# Editing a minibinder against the endopeptidase HyCI

The target was hydrogenase 3 maturation endopeptidase HyCI from Candidatus Acetothermia bacterium.

Target sequence: MKVLLGIGNPLARDDGVGVWVAENFRKKGWFSFPARQAPENVIGKIARIRPVLLVAVDAVEMGLEPGEFRRLLPERDRGLWGSTHSLPLWALLKRCVPPSGTIVFLGIQPKDLSLGEGLSPEVEAGARRLLRLLLREELNAIPQLEPEEGE

Starting binder sequence: RRLSEESALEILFAFFMFFRFVYRQGRRLLSSRDNANSSFSFRVERRGDRTTFRVHLRSPGSELIEELEVAPGSFRKTIEFDGRRFEFFYSSR

Predicted complex (target, then binder):
């Protein structure tokens, strides 16, 4: 089984983009989890599935045009996940997959994080492009964030 | 190891979601035109096996000061910020 985990807060505009992707993703062989600000039993359910592939989607400030998306390397891009102050999300998610399982982190560049509902047009368009790639399972077509690109 | 590890992971994820929100709102306030009247600070303190998070988030008309300690079991935190109520929780079933 494969898992898509969408992280976000839909009440803060583009901060909800990961949730938006997860809510719009349906594919045989996949479970999709929209993880809002008050998630219940999401991590436990994923851990019991023991997915061979776990794809996590979140809004990430990368210094790119709004709606652009990249594959992230959590160890290299650690400042994007709360820097030095907490257990990295990557370490937490590693405990949800078997040793041979793969975790892919996808960041979408937000534009508007103000309180309110609905994605900005640019971010919605980017999310739709990412959703198409995910439905086709074309993860290799998603560019990796380069060290100089997002800084 | 089984149920207690799963519960610990759920609590850590709930803390991640809470601090992710606060961190992003703090960053937004510091970069907005309201920056002069806004402030954000975030501190993590570790003492042995306990971790304490201290957050101070201020915007025009709102102020949030919170201190959280990670513990096993259920977790619930409700905050009010900018006239909106946000709940962050974990509970096992």
């Amino acid at each position: 089984m494969k898992v898509l985990l969408g992280i976000g807060n839909p009440l803060a505009r583009d901060d909800g983009v990961g949730v938006w992707v997860a809510e719009n993703f349906r594919k045989k062989g996949w479970f999709s989890f929209p993880a809002r600000q008050a998630p219940e039993n999401v991590i436990g359910k994923i851990a019991r599935i023991r997915p061979v592939l776990l794809v996590a989607v979140d809004a990430v400030e990368m210094g790119l045009e709004p709606g652009e998306f990249r594959r992230l390397l959590p160890e290299r891009d650690r400042g994007l996940w709360g820097s030095t102050h907490s257990l990295p999300l990557w370490a937490l998610l590693k405990r949800c997959v078997p040793p041979s399982g793969t975790i892919v982190f996808l960041g979408i560049q937000p534009k508007d994080l103000s309180l309110g509902e609905g994605l900005s047009p640019e971010v919605e368009a980017g999310a739709r492009r990412l959703l198409r790639l995910l439905l086709r399972e074309e993860l290799n077509a998603i560019p990796q964030l380069e060290p100089e690109e997002g800084e | 190891r089984r149920l207690s590890e799963e519960s610990a992971l759920e609590i850590l994820f709930a803390f991640f979601m809470f601090f992710r929100f606060v961190y992003r709102q703090g960053r937004r306030l510091l970069s907005s035109r309201d920056n002069a009247n806004s402030s954000f600070s975030f501190r993590v303190e570790r003492r042995g096996d306990r971790t304490t998070f201290r957050v101070h988030l201020r915007s025009p008309g709102s102020e949030l000061i919170e201190e959280l300690e990670v513990a096993p079991g259920s977790f619930r935190k409700t905050i009010e910020f900018d006239g909106r109520r946000f709940e962050f929780f974990y509970s096992s079933r």

All structures and outcomes described here were computed, and none was measured in an experiment.

## 1. Y90L

Y90L, in the binder's fifth strand, was predicted to be neutral. Neither tyrosine nor leucine kept a steady contact with the target, and the loss of a contact between binder R84 and target L115 carried no evident cost. The starting design remained the baseline.

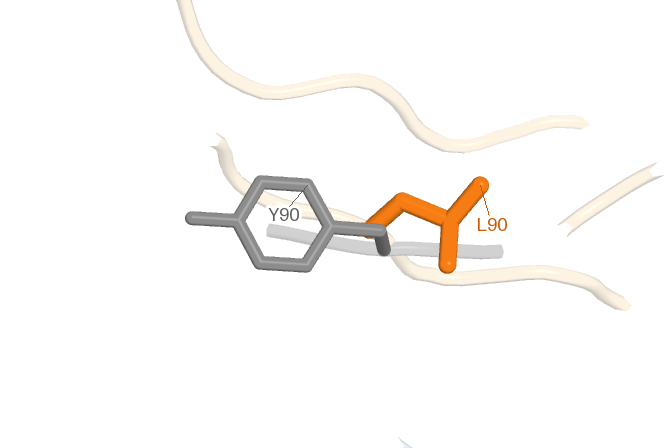
Y90L is overlaid with no target residue in range; close-ups show the old side chain in gray, the new in orange and any target residues in blue. Throughout, dashed lines are the polar contacts of just the one model drawn; some don't hold up in repeat predictions, and the text doesn't count them.

## 2. E10D

Shortening an acidic side chain in the binder's first helix with E10D left the ranking about level. Like glutamate, aspartate lay against target N41 and I43 and hydrogen-bonded to the backbone of V42, I43 and G44. A carboxylate suits exposed backbone amides, and either length apparently reached them. The edit was not kept.

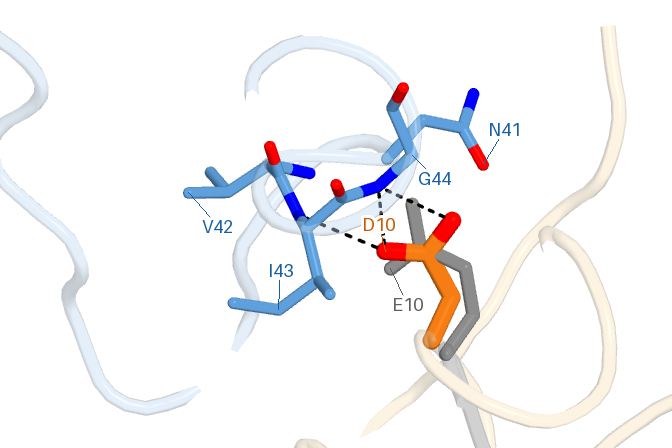
E10D is shown with target N41, V42, I43 and G44.

## 3. E10T

E10T, which removed that charge, was predicted to be harmless. Threonine gave up the backbone hydrogen bonds and the contact with target I43, while staying against target N41 and hydrogen-bonding to it. Either the new bond compensated or the carboxylate contributed less than its tidy geometry suggested. The baseline retained E10.

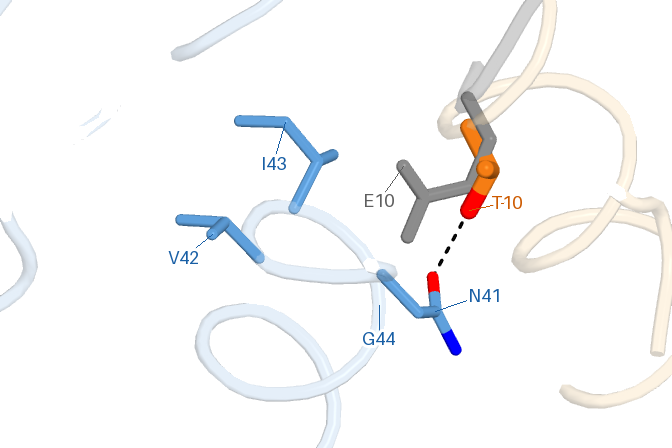
E10T appears beside target N41 through G44.

## 4. R93M

At the binder's C-terminus, R93M ranked alongside the baseline and was set aside. Arginine had only grazed target N41, and methionine found no lasting partner, as might be expected at the fringe of an interface.

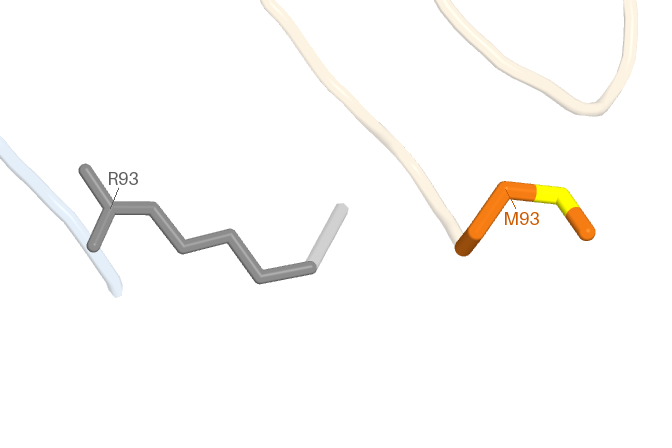
R93M is shown in overlay, with no target residue near enough to draw.

## 5. E6Y

The prediction for E6Y, early in the first helix, was neutral. Glutamate had rested against target G44 and formed a salt bridge with R48, whereas tyrosine leaned on target A47. Trading the ion pair for a small packing contact seemed an even exchange, and E6 stayed.

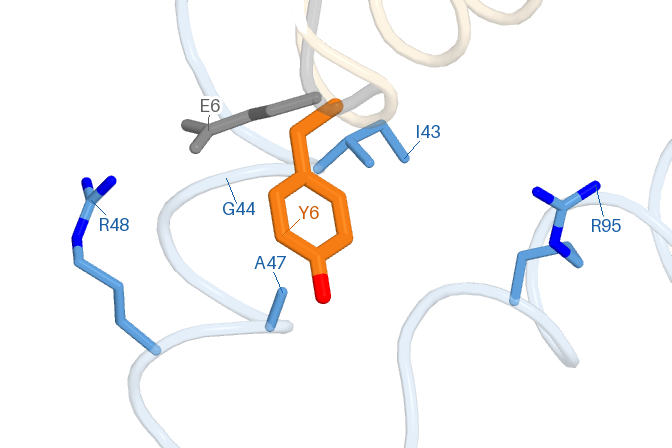
E6Y is drawn with target I43, G44, A47, R48 and R95.

## 6. F42L

F42L, in the binder's first strand, performed about as well as the baseline in silico. Phenylalanine had touched target H85, and leucine met target P88 instead. The aromatic ring appeared dispensable here, but the edit offered no clear gain and was dropped.

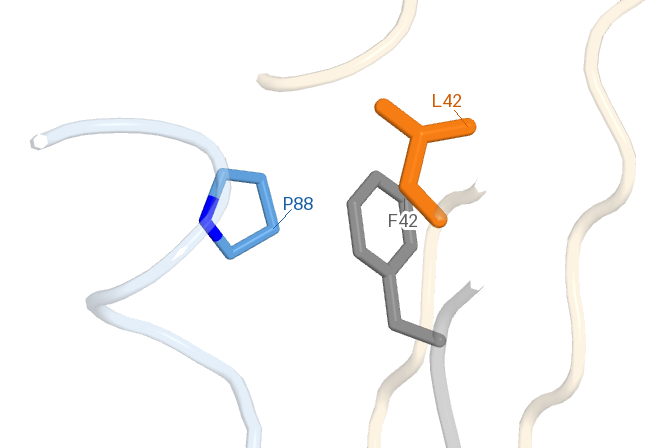
F42L is overlaid next to target P88.

## 7. R28Y

The variant carrying R28Y, toward the far end of the first helix, ranked higher and became the baseline. Tyrosine lay against target L113 and S114, just as arginine had. A rigid, uncharged ring may have suited this partly hydrophobic loop better than a flexible cation.

The binder also shifted on the target. Binder R24 lost its salt bridge to target D58, binder Q25 its hydrogen bond to the target L113 backbone, and binder R84 its contact with target L115. Binder R46 moved near the like charge of target R95. None of these changes looked favorable, so the contacts did not fully explain the gain.

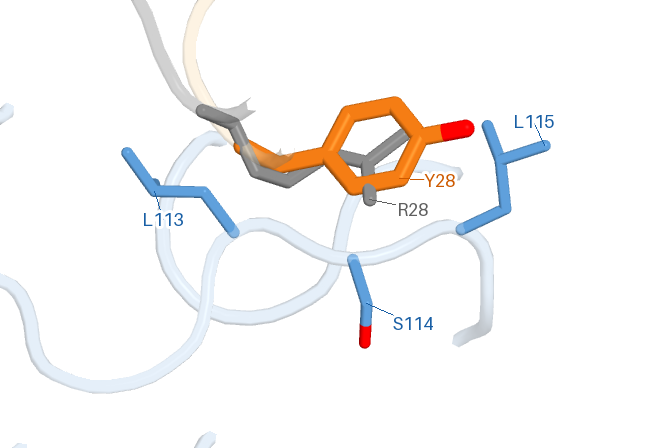
R28Y is shown against target L113, S114 and L115.

## 8. L12F

L12F, in the first helix, was predicted to be strongly deleterious and was discarded. In the baseline, leucine touched target L92; with phenylalanine, the binder could not be placed with confidence. The larger ring may have crowded this hydrophobic patch, though there was no reliable structure to confirm it.

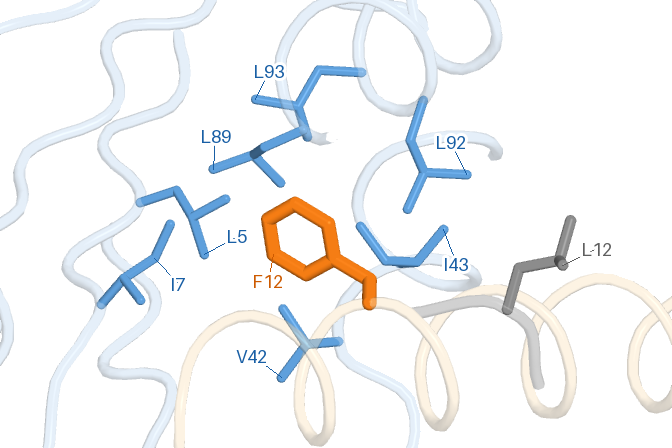
L12F is laid onto the baseline pose among target residues including I43, L89 and L92.

## 9. F13L

One residue along, F13L ranked far lower than the baseline. Phenylalanine had spanned a nonpolar surface formed by target A35, P39, I43, L89 and L92, and the leucine variant had no dependable binding mode. Hydrophobicity alone was probably insufficient without the ring's breadth, so F13 remained.

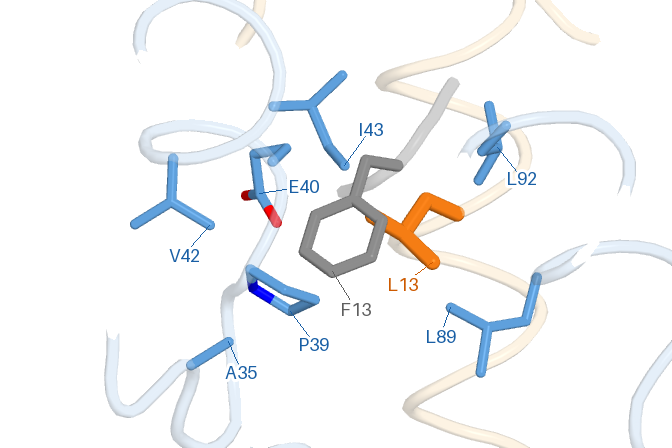
F13L is seen with target residues including A35, P39, I43, L89 and L92.

## 10. L12I

The isomeric edit L12I underperformed badly in silico and was rejected. Where leucine had met target L92, isoleucine left the whole placement uncertain. Added volume could not account for this. Together with L12F, it suggested a need for leucine's particular shape, whether at the interface or within the binder's own fold.

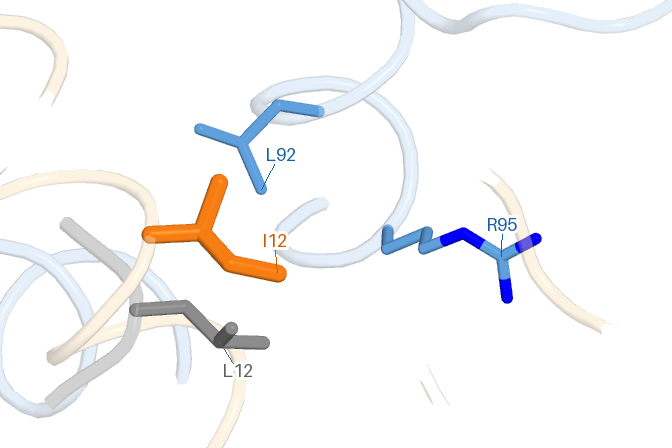
L12I is pictured near target L92 and R95.

## 11. R20A

R20A, midway along the first helix, was predicted to diminish binding sharply. Arginine had lain against target I7 and formed salt bridges with D15 and D58. Alanine offered neither the reach nor the charge for those aspartates, which may explain why no convincing complex emerged. The baseline kept R20.

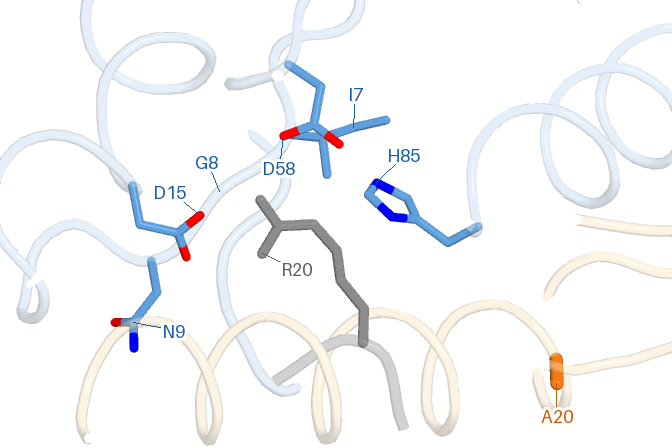
R20A is placed on the baseline pose with target I7, G8, N9, D15, D58 and H85.

## 12. E66W

E66W, in the binder's third strand, was predicted to boost binding greatly, and it joined R28Y in the baseline. Glutamate had made no steady target contact, while tryptophan settled against target Q37. The broad indole plausibly gave the sheet a foothold on that loop, since aromatic faces pack well against glutamine.

The binder moved as well. Its M17 gained target G8, its F21 gained target A12, and its R20 added a hydrogen bond to the target D15 backbone. Binder L12, M17 and F42 parted from target L92, P39 and P88, respectively. The benefit may therefore have come from the reseating as well as the new ring contact.

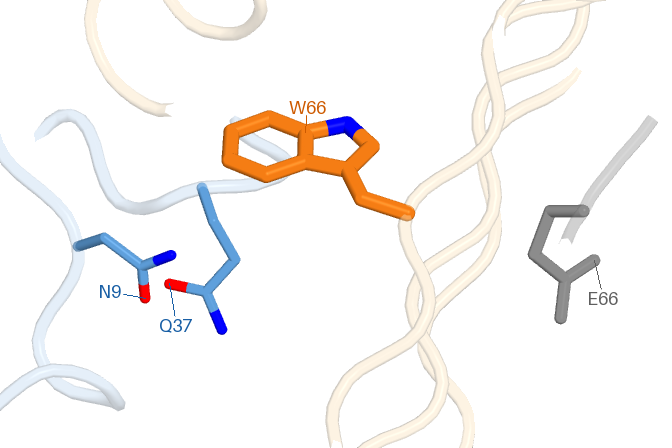
E66W is overlaid beside target N9 and Q37.

## 13. F16Y

Adding a hydroxyl in the first helix through F16Y was predicted to be very harmful. Phenylalanine had nestled among target I7, H85 and L89, and the tyrosine variant could not be positioned reliably. The hydroxyl may have lacked room or a hydrogen-bond partner in this largely nonpolar site. The edit was dropped.

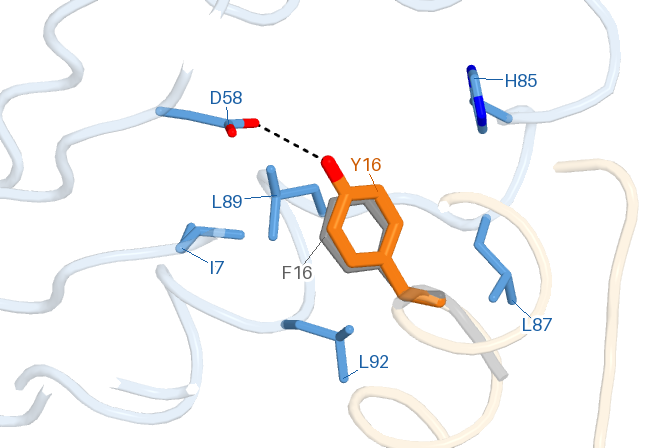
F16Y is shown with target residues including I7, D58, H85 and L89.

## 14. E5K

The charge reversal E5K, near the start of the first helix, hardly moved the ranking. Glutamate's salt bridge with target R95 disappeared, lysine found no steady partner, and binder Y23 lost its hydrogen bond to the target G82 backbone. As at binder position 6, a peripheral ion pair seemed to count for little. The baseline was unchanged.

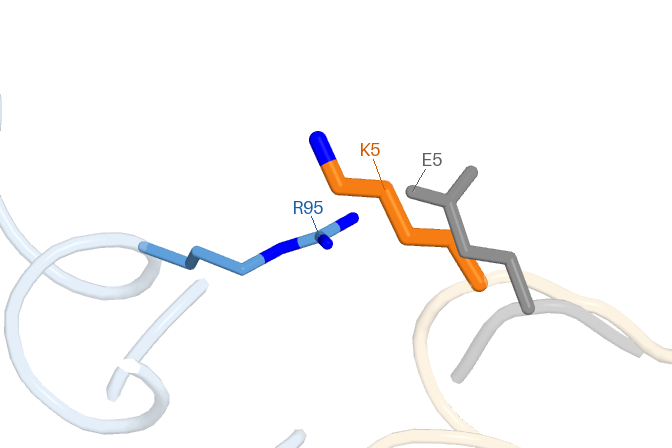
E5K is drawn next to target R95.

## 15. R20Y

With R20Y, the design ranked far lower, and arginine stayed. It had contacted target I7 and H85, formed salt bridges with D15 and D58, and hydrogen-bonded to the D15 backbone. Tyrosine gave no trustworthy complex. Since a large neutral side chain failed as alanine had, positive charge at the end of a long arm was probably what mattered.

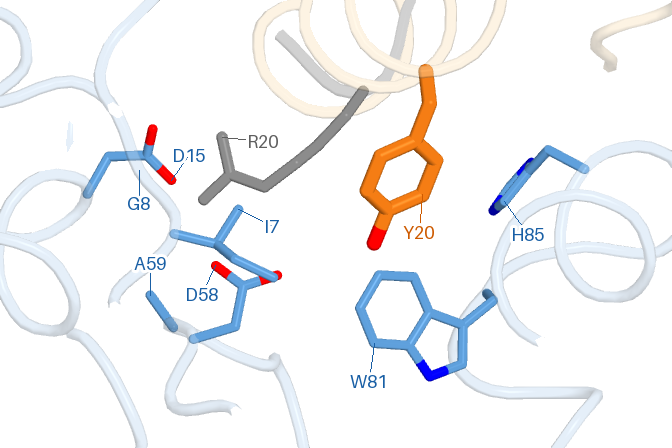
R20Y appears among target residues including I7, D15, D58 and H85.

## 16. S62F

S62F, in the third strand, underperformed by a wide margin in silico and was not adopted. Serine had sat against target L115, but phenylalanine left the binding mode unresolved. Although a neighboring leucine might seem to invite a hydrophobic partner, the space may have been too tight for a ring.

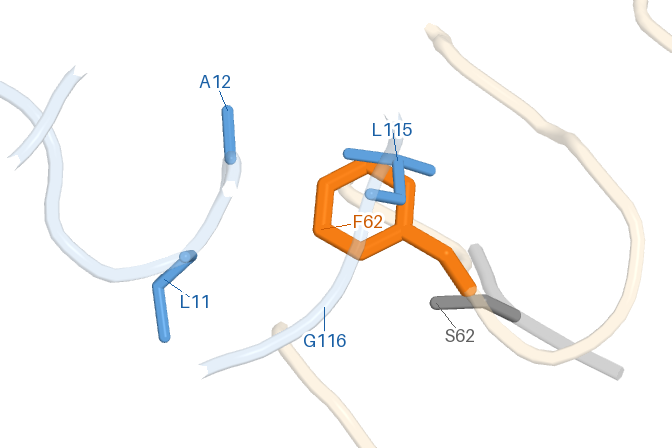
S62F is laid onto the baseline pose with target L11, A12, L115 and G116.

## 17. W66R

Replacing the third-strand tryptophan through W66R was predicted to be highly deleterious. The indole had rested on target Q37, and with arginine no arrangement of the complex was convincing. A long, flexible, charged side chain apparently could not stand in for the aromatic surface, so W66 was retained.

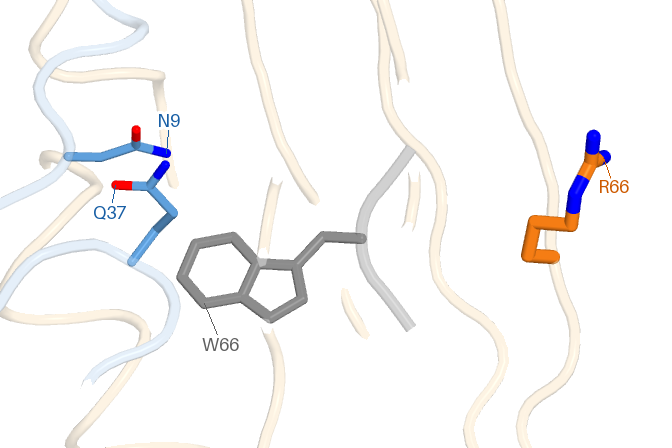
W66R is set on the baseline pose near target N9 and Q37.

## 18. W66H

W66H, which put a smaller ring at the same position, ranked far lower and was rejected. Histidine did not hold the contact with target Q37, and the binder shifted. Its R20 lost the hydrogen bond to the target D15 backbone, while its F21 and R24 lost their packing with target A12 and L113, respectively.

New contacts from binder E10 to the target N41 backbone, and from binder F42 to target S86 and P88, evidently did not compensate. This partial reversal of the E66W changes suggested that the indole's size helped set how the helix sat.

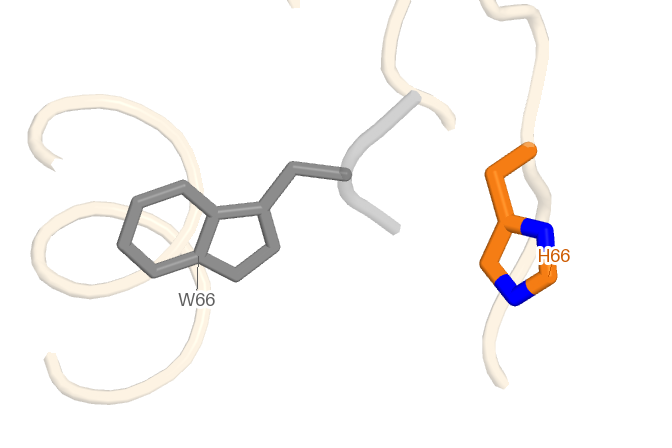
W66H is shown in overlay, without any target residue close enough to draw.

## What the predictions favor

The best design carried R28Y and E66W, and it far outperformed the starting binder in silico, with a confidently modelled interface.

Final binder sequence: RRLSEESALEILFAFFMFFRFVYRQGRYLLSSRDNANSSFSFRVERRGDRTTFRVHLRSPGSELIWELEVAPGSFRKTIEFDGRRFEFFYSSR

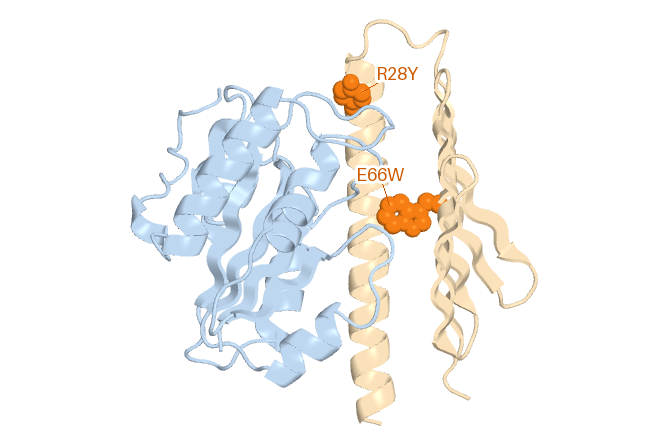
The whole final complex is shown with the target in pale blue, the binder in pale orange and the side chains from R28Y and E66W as orange spheres.

The predictions favored a binder helix that matched both the nonpolar and the acidic parts of the target. Binder F13 covered target A35, P39, I43 and L89, and binder F16 met target I7, H85 and L89. Phenylalanine was strongly preferred over leucine at 13 and over tyrosine at 16. Facing target D15 and D58, binder position 20 called for arginine over either neutral replacement. Binder R24 also paired with those aspartates in the final model, though it was never edited.

The gains came from aromatic rings against target loops: tyrosine at binder position 28 on target L113 and S114, and above all tryptophan at 66 on target Q37, where glutamate, arginine and histidine all ranked far lower.

The predictions argued against a bulky ring at binder position 62, and against replacing binder L12 with phenylalanine or isoleucine, although L12 had no steady target contact in the final pose. Binder positions 5, 6, 10, 42, 90 and 93 tolerated the edits tried without benefiting from them, which made them the likeliest places to vary the sequence while preserving predicted binding.